The starting design was a 63-residue minibinder against a Bacteroidota death-on-curing family toxin from a type II toxin-antitoxin system.

Target sequence: MIGRTEAEFYHAQLVRQFGGATGLRDPGILDASLKRPFATFGGEDLFPTAFDKAAAMMHGIITGHPFIDGNKRTGYQLGRLLLQEGGYDVEASEDERYAMVIRAASGQMEVEDIKAWLTDHSMAYRKEG

Starting design: KYSQEEIDRLVEYANRLIPFIAEREVERFDDKGSGENLEGKTSEEIIADGREFLAEYLAKLQQ

The predicted pose of the binder on its target:
Amino acid sequence: MIGRTEAEFYHAQLVRQFGGATGLRDPGILDASLKRPFATFGGEDLFPTAFDKAAAMMHGIITGHPFIDGNKRTGYQLGRLLLQEGGYDVEASEDERYAMVIRAASGQMEVEDIKAWLTDHSMAYRKEG
Amino acid sequence: KYSQEEIDRLVEYANRLIPFIAEREVERFDDKGSGENLEGKTSEEIIADGREFLAEYLAKLQQ
């Protein structure tokens, strides 16, 4: 499970290397977004598959904006990490990836829509990276 | 002060996340920052910079 320390490190690194303002705008939104993929109800996972978990992570960070800058970059890449832990990775053109993230950020995609996109645009992933 | 388990987990995730930056896939996303800090760098240099930043970050966490 990705914790606050790991997420804040990765965000800080993205800002260092891509630019933008540092800072955590809403730590509560970040914490909720990191925990959401692993939420249970009645002992059952609400997000049972790797695609469900990745979609929940991407949606929570991209739309919730826990950081000052870099929410799209951070949300997308942390979601990819969860997808890879489940044995898959995104296999899409750069333009397709860009279009999905922009649609999500503009409020045009719910978690189920992101999951469907990931299911259609992912392949089995070898763990060596 | 962070436990060794927390440090080990950070290092594990950082090593998986640093190569994502070298792919530059997310450079075109319209977050602020145009990637000027990556201009002229090879993937190997970007990864090395990320590992250096990780070392600096770990040192600060242990202070």

None of these binders was made or tested, and all structures and binding effects are predictions.

The binder's first helix lay across target Phe9, Tyr10 and Leu81. A long loop wrapped around target Phe18 and Arg73 and reached Tyr76 and Tyr98, and the second helix returned over target Phe9 and Arg16. Each variant was built on the running best, initially this design, and its changes were discarded unless noted. Residues not introduced as the target's belong to the binder.

## Variant 1: positions 10 and 25

The changes p.Leu10Asn/p.Glu25Asn replaced a first-helix leucine against target Phe9 and a loop glutamate paired with target Arg80 and Arg97. In this binder, they reduced predicted binding. Asn10 no longer reached the phenylalanine, and Asn25 lost both salt bridges and a hydrogen bond to target Tyr76. Lost nonpolar contact or lost charge could each have been responsible.

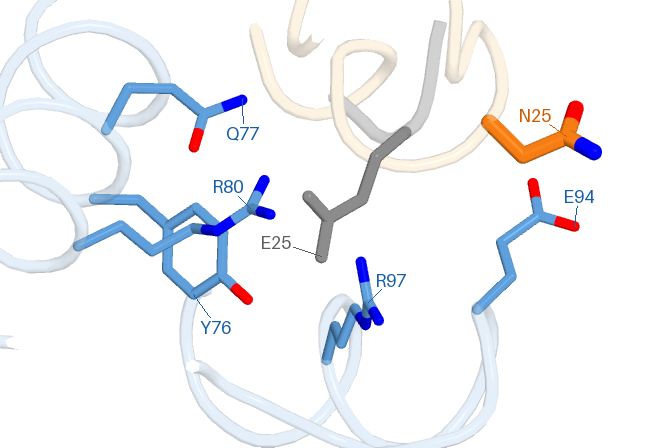
The p.Glu25Asn site with target Tyr76, Arg80 and Arg97, showing the old side chain in gray, the new in orange and the target in blue. Each close-up shows one of several predicted models, with close polar atoms joined by dashes; a bond that most other predictions lack is treated as absent in the text.

## Variant 2: positions 17, 28 and 61

Before p.Leu17Ile/p.Arg28Gln/p.Leu61Phe, Leu17 sat among target Tyr10, Leu78 and Leu81, Arg28 paired with target Glu94 and Asp95, and Leu61 grazed target Thr5. According to the model, the changes likely diminished binding. Ile17 missed target Leu78, Gln28 traded the salt bridges for contact with target Tyr98, and Phe61 found no lasting partner. Leucine's reach and arginine's charge may both have mattered.

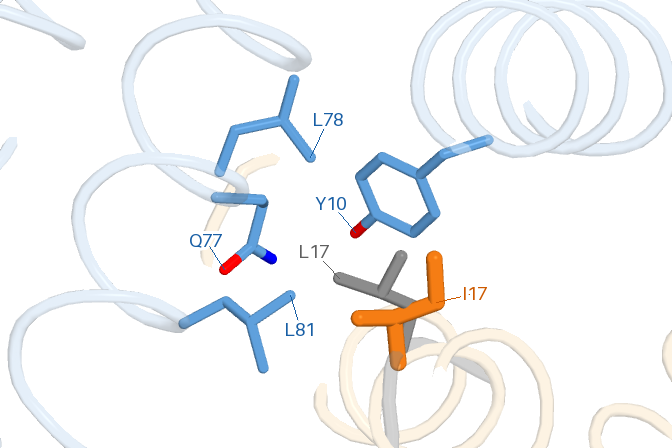
The p.Leu17Ile site with target Tyr10, Leu78 and Leu81.

## Variant 3: positions 14, 31 and 37

The set p.Ala14Val/p.Asp31Glu/p.Asn37Phe altered an alanine against target Phe9, a free loop aspartate, and an asparagine hydrogen-bonded to the target's Arg16 backbone. Compared with the running best, it was predicted to reduce affinity sharply. Phe37 lost that bond, Glu31 only brushed the target, and Leu10 left target Phe9. Crowding by the branched Val14 was one possible cause.

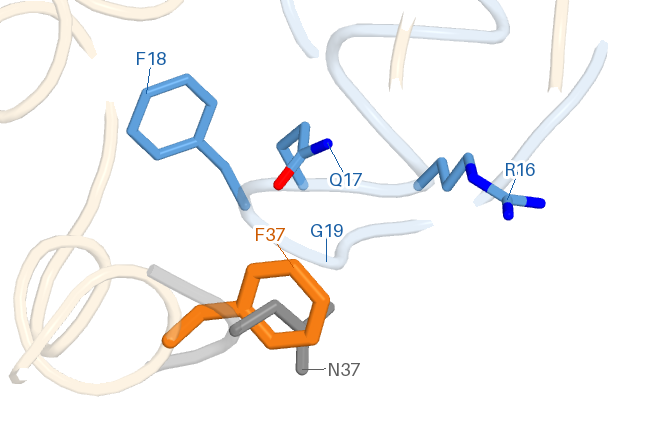
The p.Asn37Phe site with target Arg16, Gln17 and Phe18.

## Variant 4: positions 16, 35 and 57

In p.Arg16Gly/p.Gly35Asp/p.Tyr57Phe, the old residues touched target Leu81 and Glu85, the target's Phe18 backbone, and target Phe9, respectively. In this binder, the changes greatly reduced modelled binding. Gly16 made no lasting contact, and the backbone hydrogen bonds from positions 33 and 35 disappeared, although Phe57 added target Thr5. Glycine may have loosened the helix, while the loop may have needed its flexibility at 35.

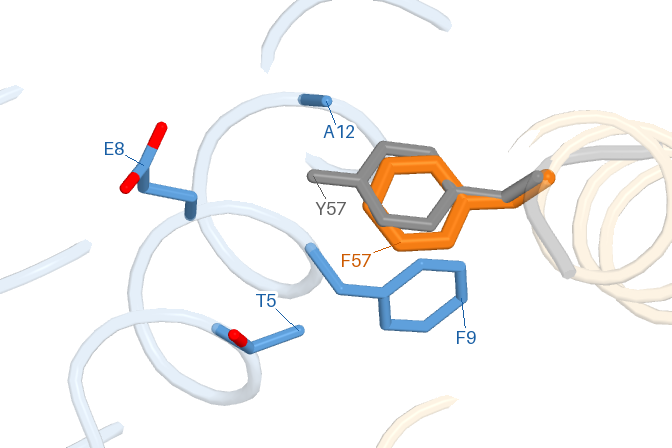
The p.Tyr57Phe site with target Thr5 and Phe9.

## Variant 5: positions 27, 30 and 37

The loop changes p.Glu27Ile/p.Asp30Glu/p.Asn37Leu replaced residues lying against target Phe18, Lys72 and Gln17, respectively. By the model's account, they likely enhanced binding, and this variant became the running best. Ile27 kept the phenylalanine contact and a backbone hydrogen bond to target Arg73, while Leu37 stayed on the glutamine. Nonpolar side chains perhaps suited these spots enough to offset a lost salt bridge at 30 and hydrogen bond at 37, but no change was tried alone.

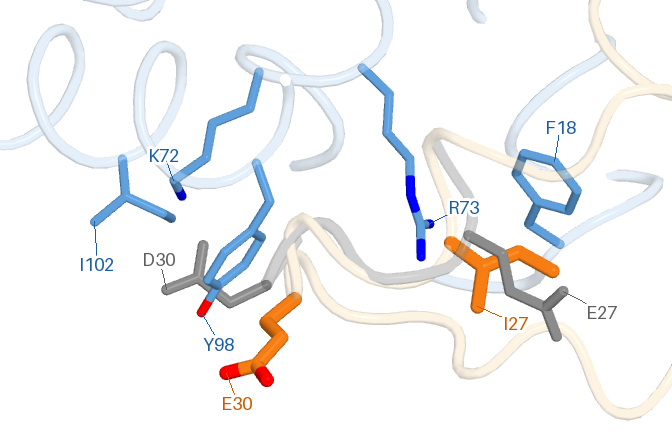
The p.Glu27Ile/p.Asp30Glu sites with target Phe18, Lys72 and Arg73.

## Variant 6: positions 10, 25 and 26

Before p.Leu10Tyr/p.Glu25Asp/p.Val26Leu, Leu10 touched target Phe9, Glu25 engaged target Tyr76, Arg80 and Arg97, and Val26 nestled by target Phe18 and Tyr76. Against the running best, predicted affinity fell steeply. Leu26 kept its neighbours, but Tyr10 left target Phe9 and Asp25 held only target Arg97. Aspartate was probably too short to span both arginines.

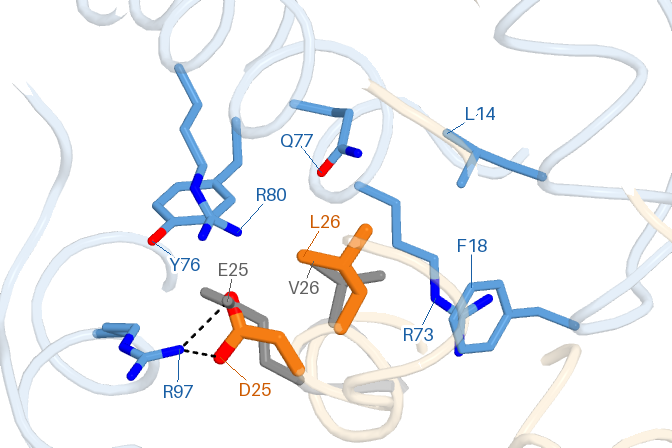
The p.Glu25Asp/p.Val26Leu sites with target Phe18, Tyr76, Arg80 and Arg97.

## Variant 7: positions 30 and 32

The pair p.Glu30Leu/p.Lys32Tyr replaced a loop glutamate with no fixed partner and a lysine that touched target Asp69 and bonded through its backbone to target Arg73. In this binder, it greatly reduced computed binding. Leu30 met that arginine, but Tyr32 lost both interactions and only skimmed target Phe18. Glu25 also left target Tyr76, suggesting a wider disturbance of the loop.

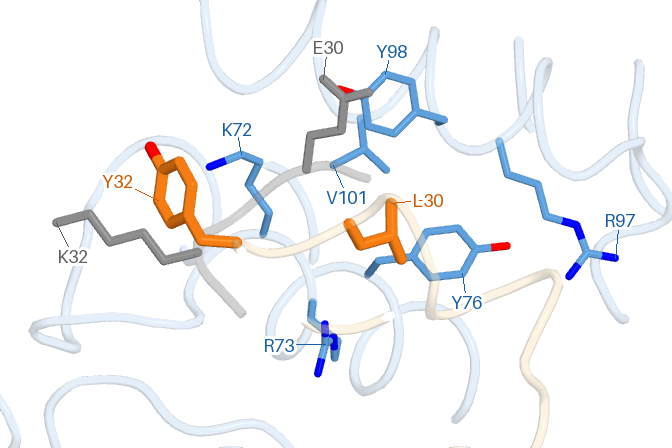
The p.Glu30Leu/p.Lys32Tyr sites with target Lys72, Arg73 and Tyr76, the old binder overlaid on the new pose.

## Variant 8: positions 16, 34 and 38

Ahead of p.Arg16Asn/p.Ser34Ala/p.Leu38Pro, Arg16 lay by target Leu81 and Lys127, Ser34 grazed target Phe18, and Leu38 covered target Gln17 and Phe18. The model indicated that binding likely diminished. Asn16 hydrogen-bonded to the lysine and Ala34 brushed target Arg73, but Pro38 lost the glutamine. Proline may have constrained the loop, where Glu25 also lost its bridge to target Arg80.

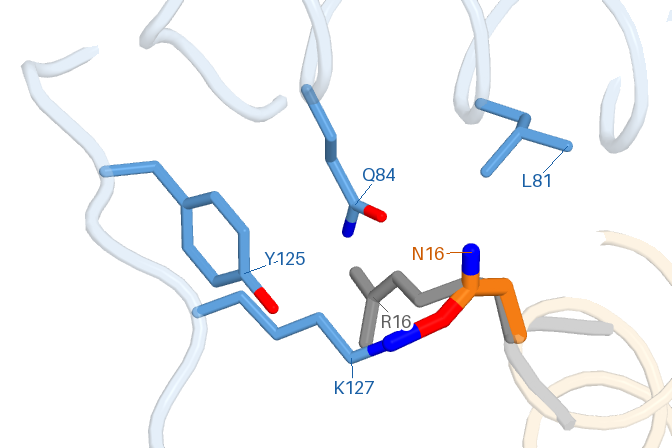
The p.Arg16Asn site with target Leu81 and Lys127.

## Variant 9: positions 14, 32 and 37

The changes p.Ala14Thr/p.Lys32Arg/p.Leu37His affected residues touching target Phe9, Asp69 and Gln17, respectively. Compared with the running best, they were predicted to reduce affinity. All kept their partners, and Arg32 added a salt bridge. Polar contacts elsewhere were both gained and lost, leaving no clear explanation.

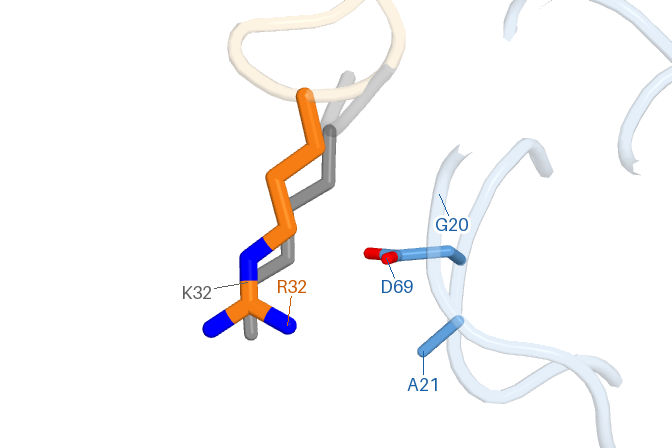
The p.Lys32Arg site with target Gly20 and Asp69.

## Variant 10: positions 17, 20 and 26

Before p.Leu17Trp/p.Phe20Asn/p.Val26Trp, Leu17 sat by target Tyr10 and Leu78, Phe20 lay along target Gln77, Arg80 and Gln84, and Val26 touched target Phe18 and Tyr76. In this binder, the changes reduced predicted binding. Trp17 kept its neighbours, Asn20 lost target Gln77 but hydrogen-bonded to target Gln84, and Trp26 exchanged target Tyr76 for target Leu14. The bulky rings may have displaced the first helix, which shed other contacts.

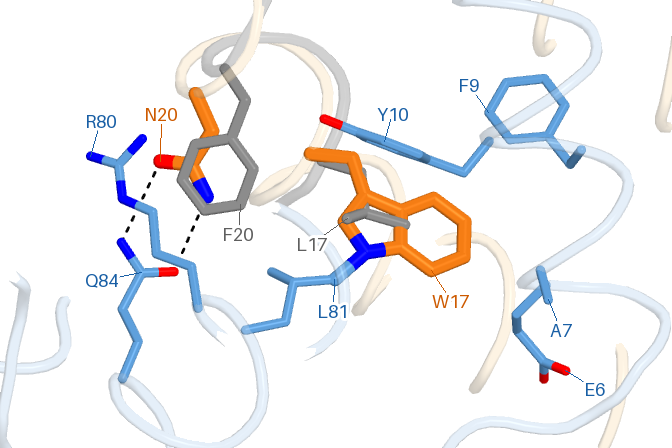
The p.Leu17Trp/p.Phe20Asn sites with target Tyr10, Arg80, Leu81 and Gln84.

## Variant 11: positions 13 and 31

The pair p.Tyr13His/p.Asp31Gln replaced a first-helix tyrosine bonded to the backbone of target Met1 and Ile2, and an unengaged loop aspartate. According to the model, it likely diminished binding. His13 hydrogen-bonded to target Glu6 and Glu85 but not to that backbone, while Gln31 grazed target Arg73. The smaller ring probably lacked tyrosine's reach.

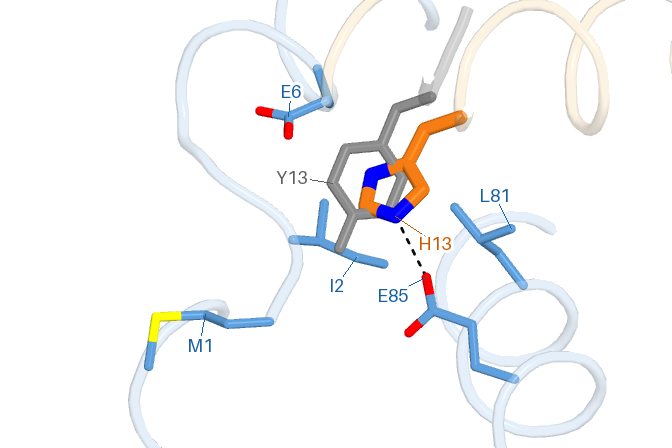
The p.Tyr13His site with target Met1, Ile2, Glu6 and Glu85.

## Variant 12: positions 17, 28 and 56

In p.Leu17Phe/p.Arg28Gln/p.Glu56Pro, the old leucine touched target Tyr10, Leu78 and Leu81, the arginine paired with target Asp95, and the glutamate paired with target Arg16. Relative to the running best, affinity was predicted to drop sharply. The binder could not be placed reliably, so its contacts offered no explanation. On general grounds, proline could have disrupted the second helix.

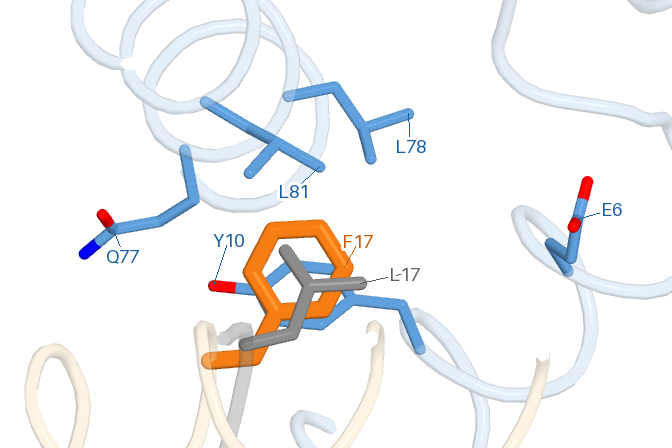
The p.Leu17Phe site with target Tyr10, Leu78 and Leu81.

## Variant 13: positions 28 and 54

Before p.Arg28Lys/p.Leu54Phe, Arg28 engaged target Asp95 and Tyr98, and Leu54 met target Phe9 from the second helix. In this binder, the changes left predicted binding about the same, and they were not kept. Both new residues retained those partners, suggesting that either positive side chain could serve at 28 and that 54 had room for a ring.

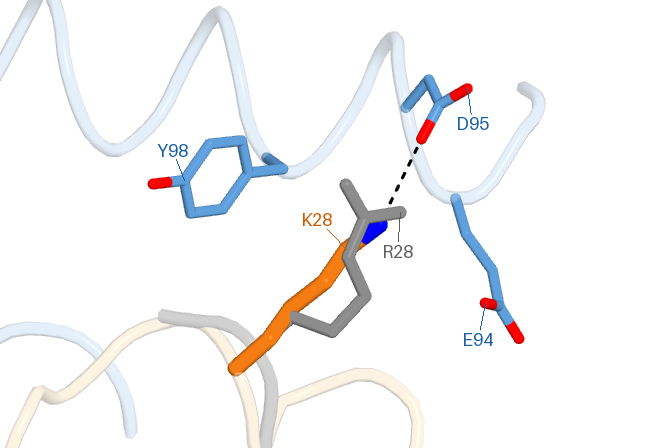
The p.Arg28Lys site with target Glu94, Asp95 and Tyr98.

## Variant 14: positions 14, 32 and 54

The set p.Ala14Ile/p.Lys32Ser/p.Leu54Met altered the helical alanine and leucine on target Phe9 and the loop lysine beside target Asp69. The model suggested that it likely diminished binding greatly. Ser32 hydrogen-bonded to the aspartate, and Ile14 and Met54 stayed on the ring, but Leu10 lost it. As with valine, a branched residue at 14 may have crowded this patch.

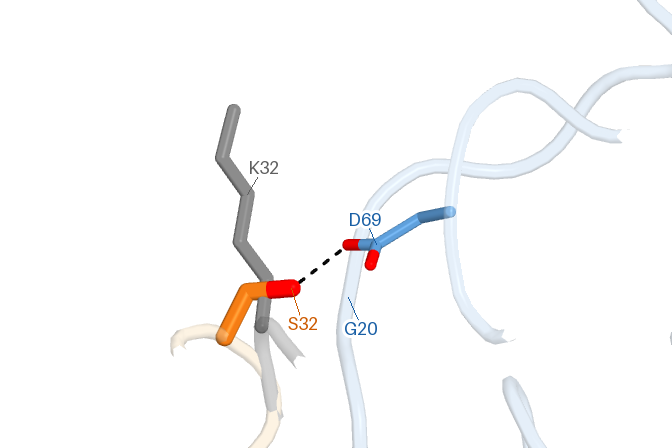
The p.Lys32Ser site with target Gly20 and Asp69.

## Variant 15: positions 9 and 46

The pair p.Arg9Leu/p.Ile46Leu replaced a first-helix arginine salt-bridged to target Glu6 and a second-helix isoleucine whose backbone bonded to target Gln17. Compared with the running best, it was predicted to enhance affinity, and both changes were carried forward. Leu9 still touched the glutamate and Leu46 kept the bond. The contacts did not explain the gain, though leucine's greater helical preference over isoleucine might have helped.

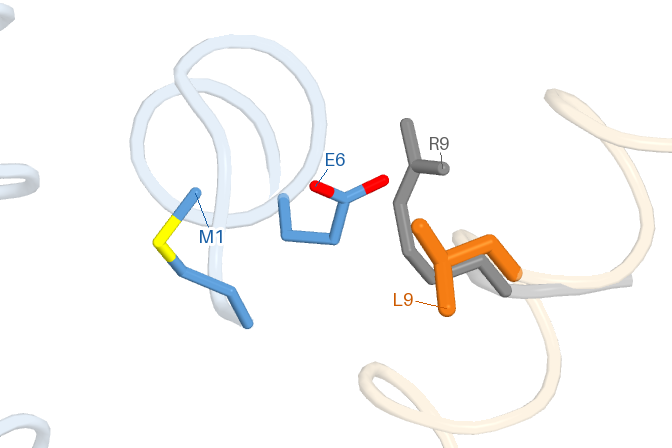
The p.Arg9Leu site with target Met1 and Glu6.

## Variant 16: positions 13 and 23

Before p.Tyr13Phe/p.Glu23Ser, Tyr13 bonded to the target's Met1 backbone and Glu23, late in the first helix, paired with target Arg80. In this binder, the changes greatly reduced expected binding. Phe13 lost the methionine, and Ser23 offered a hydrogen bond in place of the salt bridge. The missing tyrosine hydroxyl, the missing charge or both probably contributed.

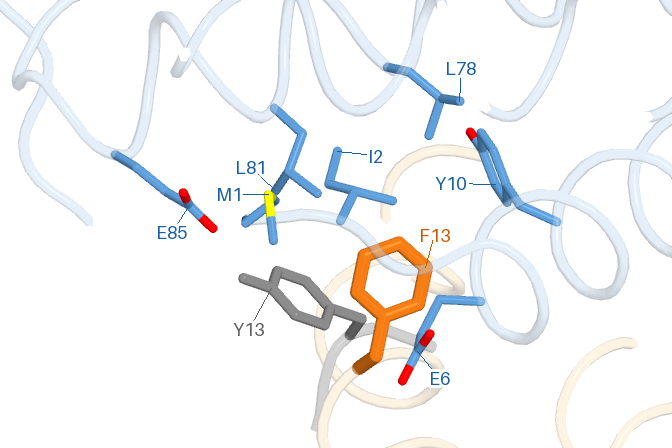
The p.Tyr13Phe site with target Met1, Ile2, Glu6 and Leu81.

## Variant 17: positions 20, 24 and 27

The changes p.Phe20Asp/p.Arg24Tyr/p.Ile27Glu replaced a ring spanning target Tyr10, Gln77, Arg80 and Gln84, a free loop arginine, and the isoleucine on target Phe18. By the model's account, binding likely fell steeply. Asp20 made only a salt bridge to target Arg80, Tyr24 touched target Glu94, and Glu27 kept its position's contacts. The new charge pair probably could not repay the lost nonpolar surface.

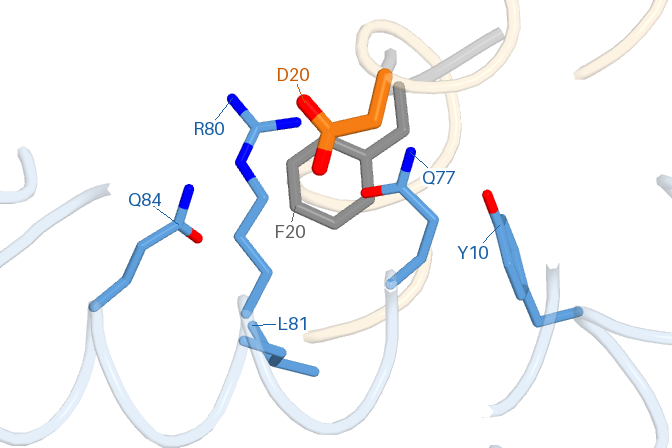
The p.Phe20Asp site with target Tyr10, Gln77, Arg80 and Gln84.

## Variant 18: positions 29 and 54

Ahead of p.Phe29Leu/p.Leu54Ile, the loop's Phe29 sat among target Lys72, Arg73, Tyr76, Arg97, Tyr98 and Val101, while Leu54 touched target Phe9. Against the running best, the pair was predicted to reduce affinity sharply. Ile54 kept its contact, but Leu29 lost target Lys72, Tyr76 and Arg97, probably leaving the pocket underfilled.

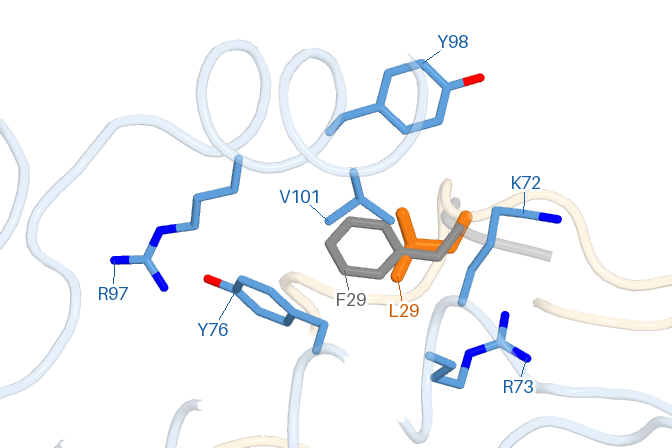
The p.Phe29Leu site with target Lys72, Tyr76, Arg97 and Tyr98.

## Variant 19: positions 16 and 27

The pair p.Arg16Tyr/p.Ile27Leu replaced an arginine that lay on target Leu81 and paired with target Glu85, and the isoleucine on target Phe18. In this binder, it greatly reduced predicted binding. Tyr16 exchanged the salt bridge for a hydrogen bond to target Lys127, while Leu27 kept the same partners. Lost charge or altered loop shape may have contributed, though the contacts did not explain so large a drop.

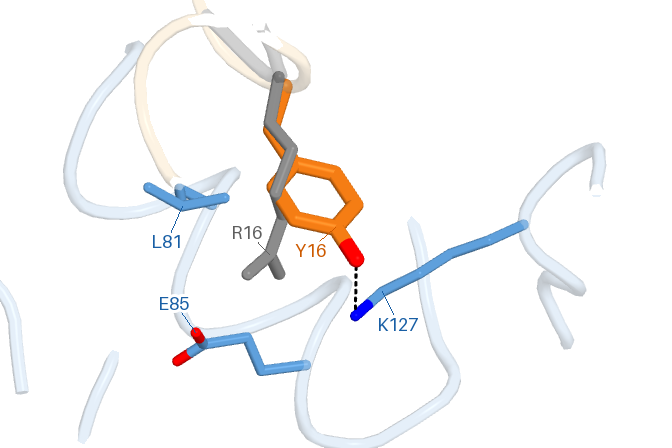
The p.Arg16Tyr site with target Leu81, Glu85 and Lys127.

## The resulting design

The overall best was variant 15, carrying p.Arg9Leu/p.Glu27Ile/p.Asp30Glu/p.Asn37Leu/p.Ile46Leu. It was predicted to bind far better than the start, with a confidently modelled interface. In its final structure, the previously unengaged Glu30 paired with target Lys72 and hydrogen-bonded to the nearby target backbone.

Final design: KYSQEEIDLLVEYANRLIPFIAEREVIRFEDKGSGELLEGKTSEELIADGREFLAEYLAKLQQ

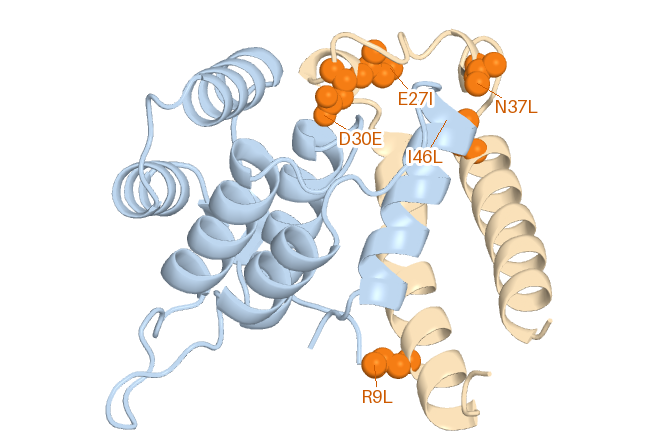
The final complex, with the target in pale blue, the binder in pale orange and side chains differing from the start as orange spheres.

## What this target wants

Because changes always came in groups, preferences at single positions are inferences. On the first helix, the predictions favored Leu10 and a small Ala14 against target Phe9, tyrosine at 13 to reach the target's Met1 backbone, and Leu17 and an aromatic Phe20 around target Tyr10. Arg16 and Glu23 complemented target Glu85 and Arg80.

In the loop, they favored a pocket-filling ring at 29, a full-length glutamate at 25 between target Arg80 and Arg97, a positive charge at 28 near target Asp95, and lysine at 32 beside target Asp69. Nonpolar Val26, Ile27, Leu37 and Leu38 covered the patch formed by target Gln17 and Phe18, with Gly35 bonding through its backbone. Leucines at 9 and 46 were favored together, and Phe53, Leu54 and Tyr57 completed the cover over target Phe9.

The predictions argued against branched residues at 14, smaller side chains at 13, 20, 25 or 29, and proline at 38 or 56. They gave no support for trading broad packing for a new salt bridge.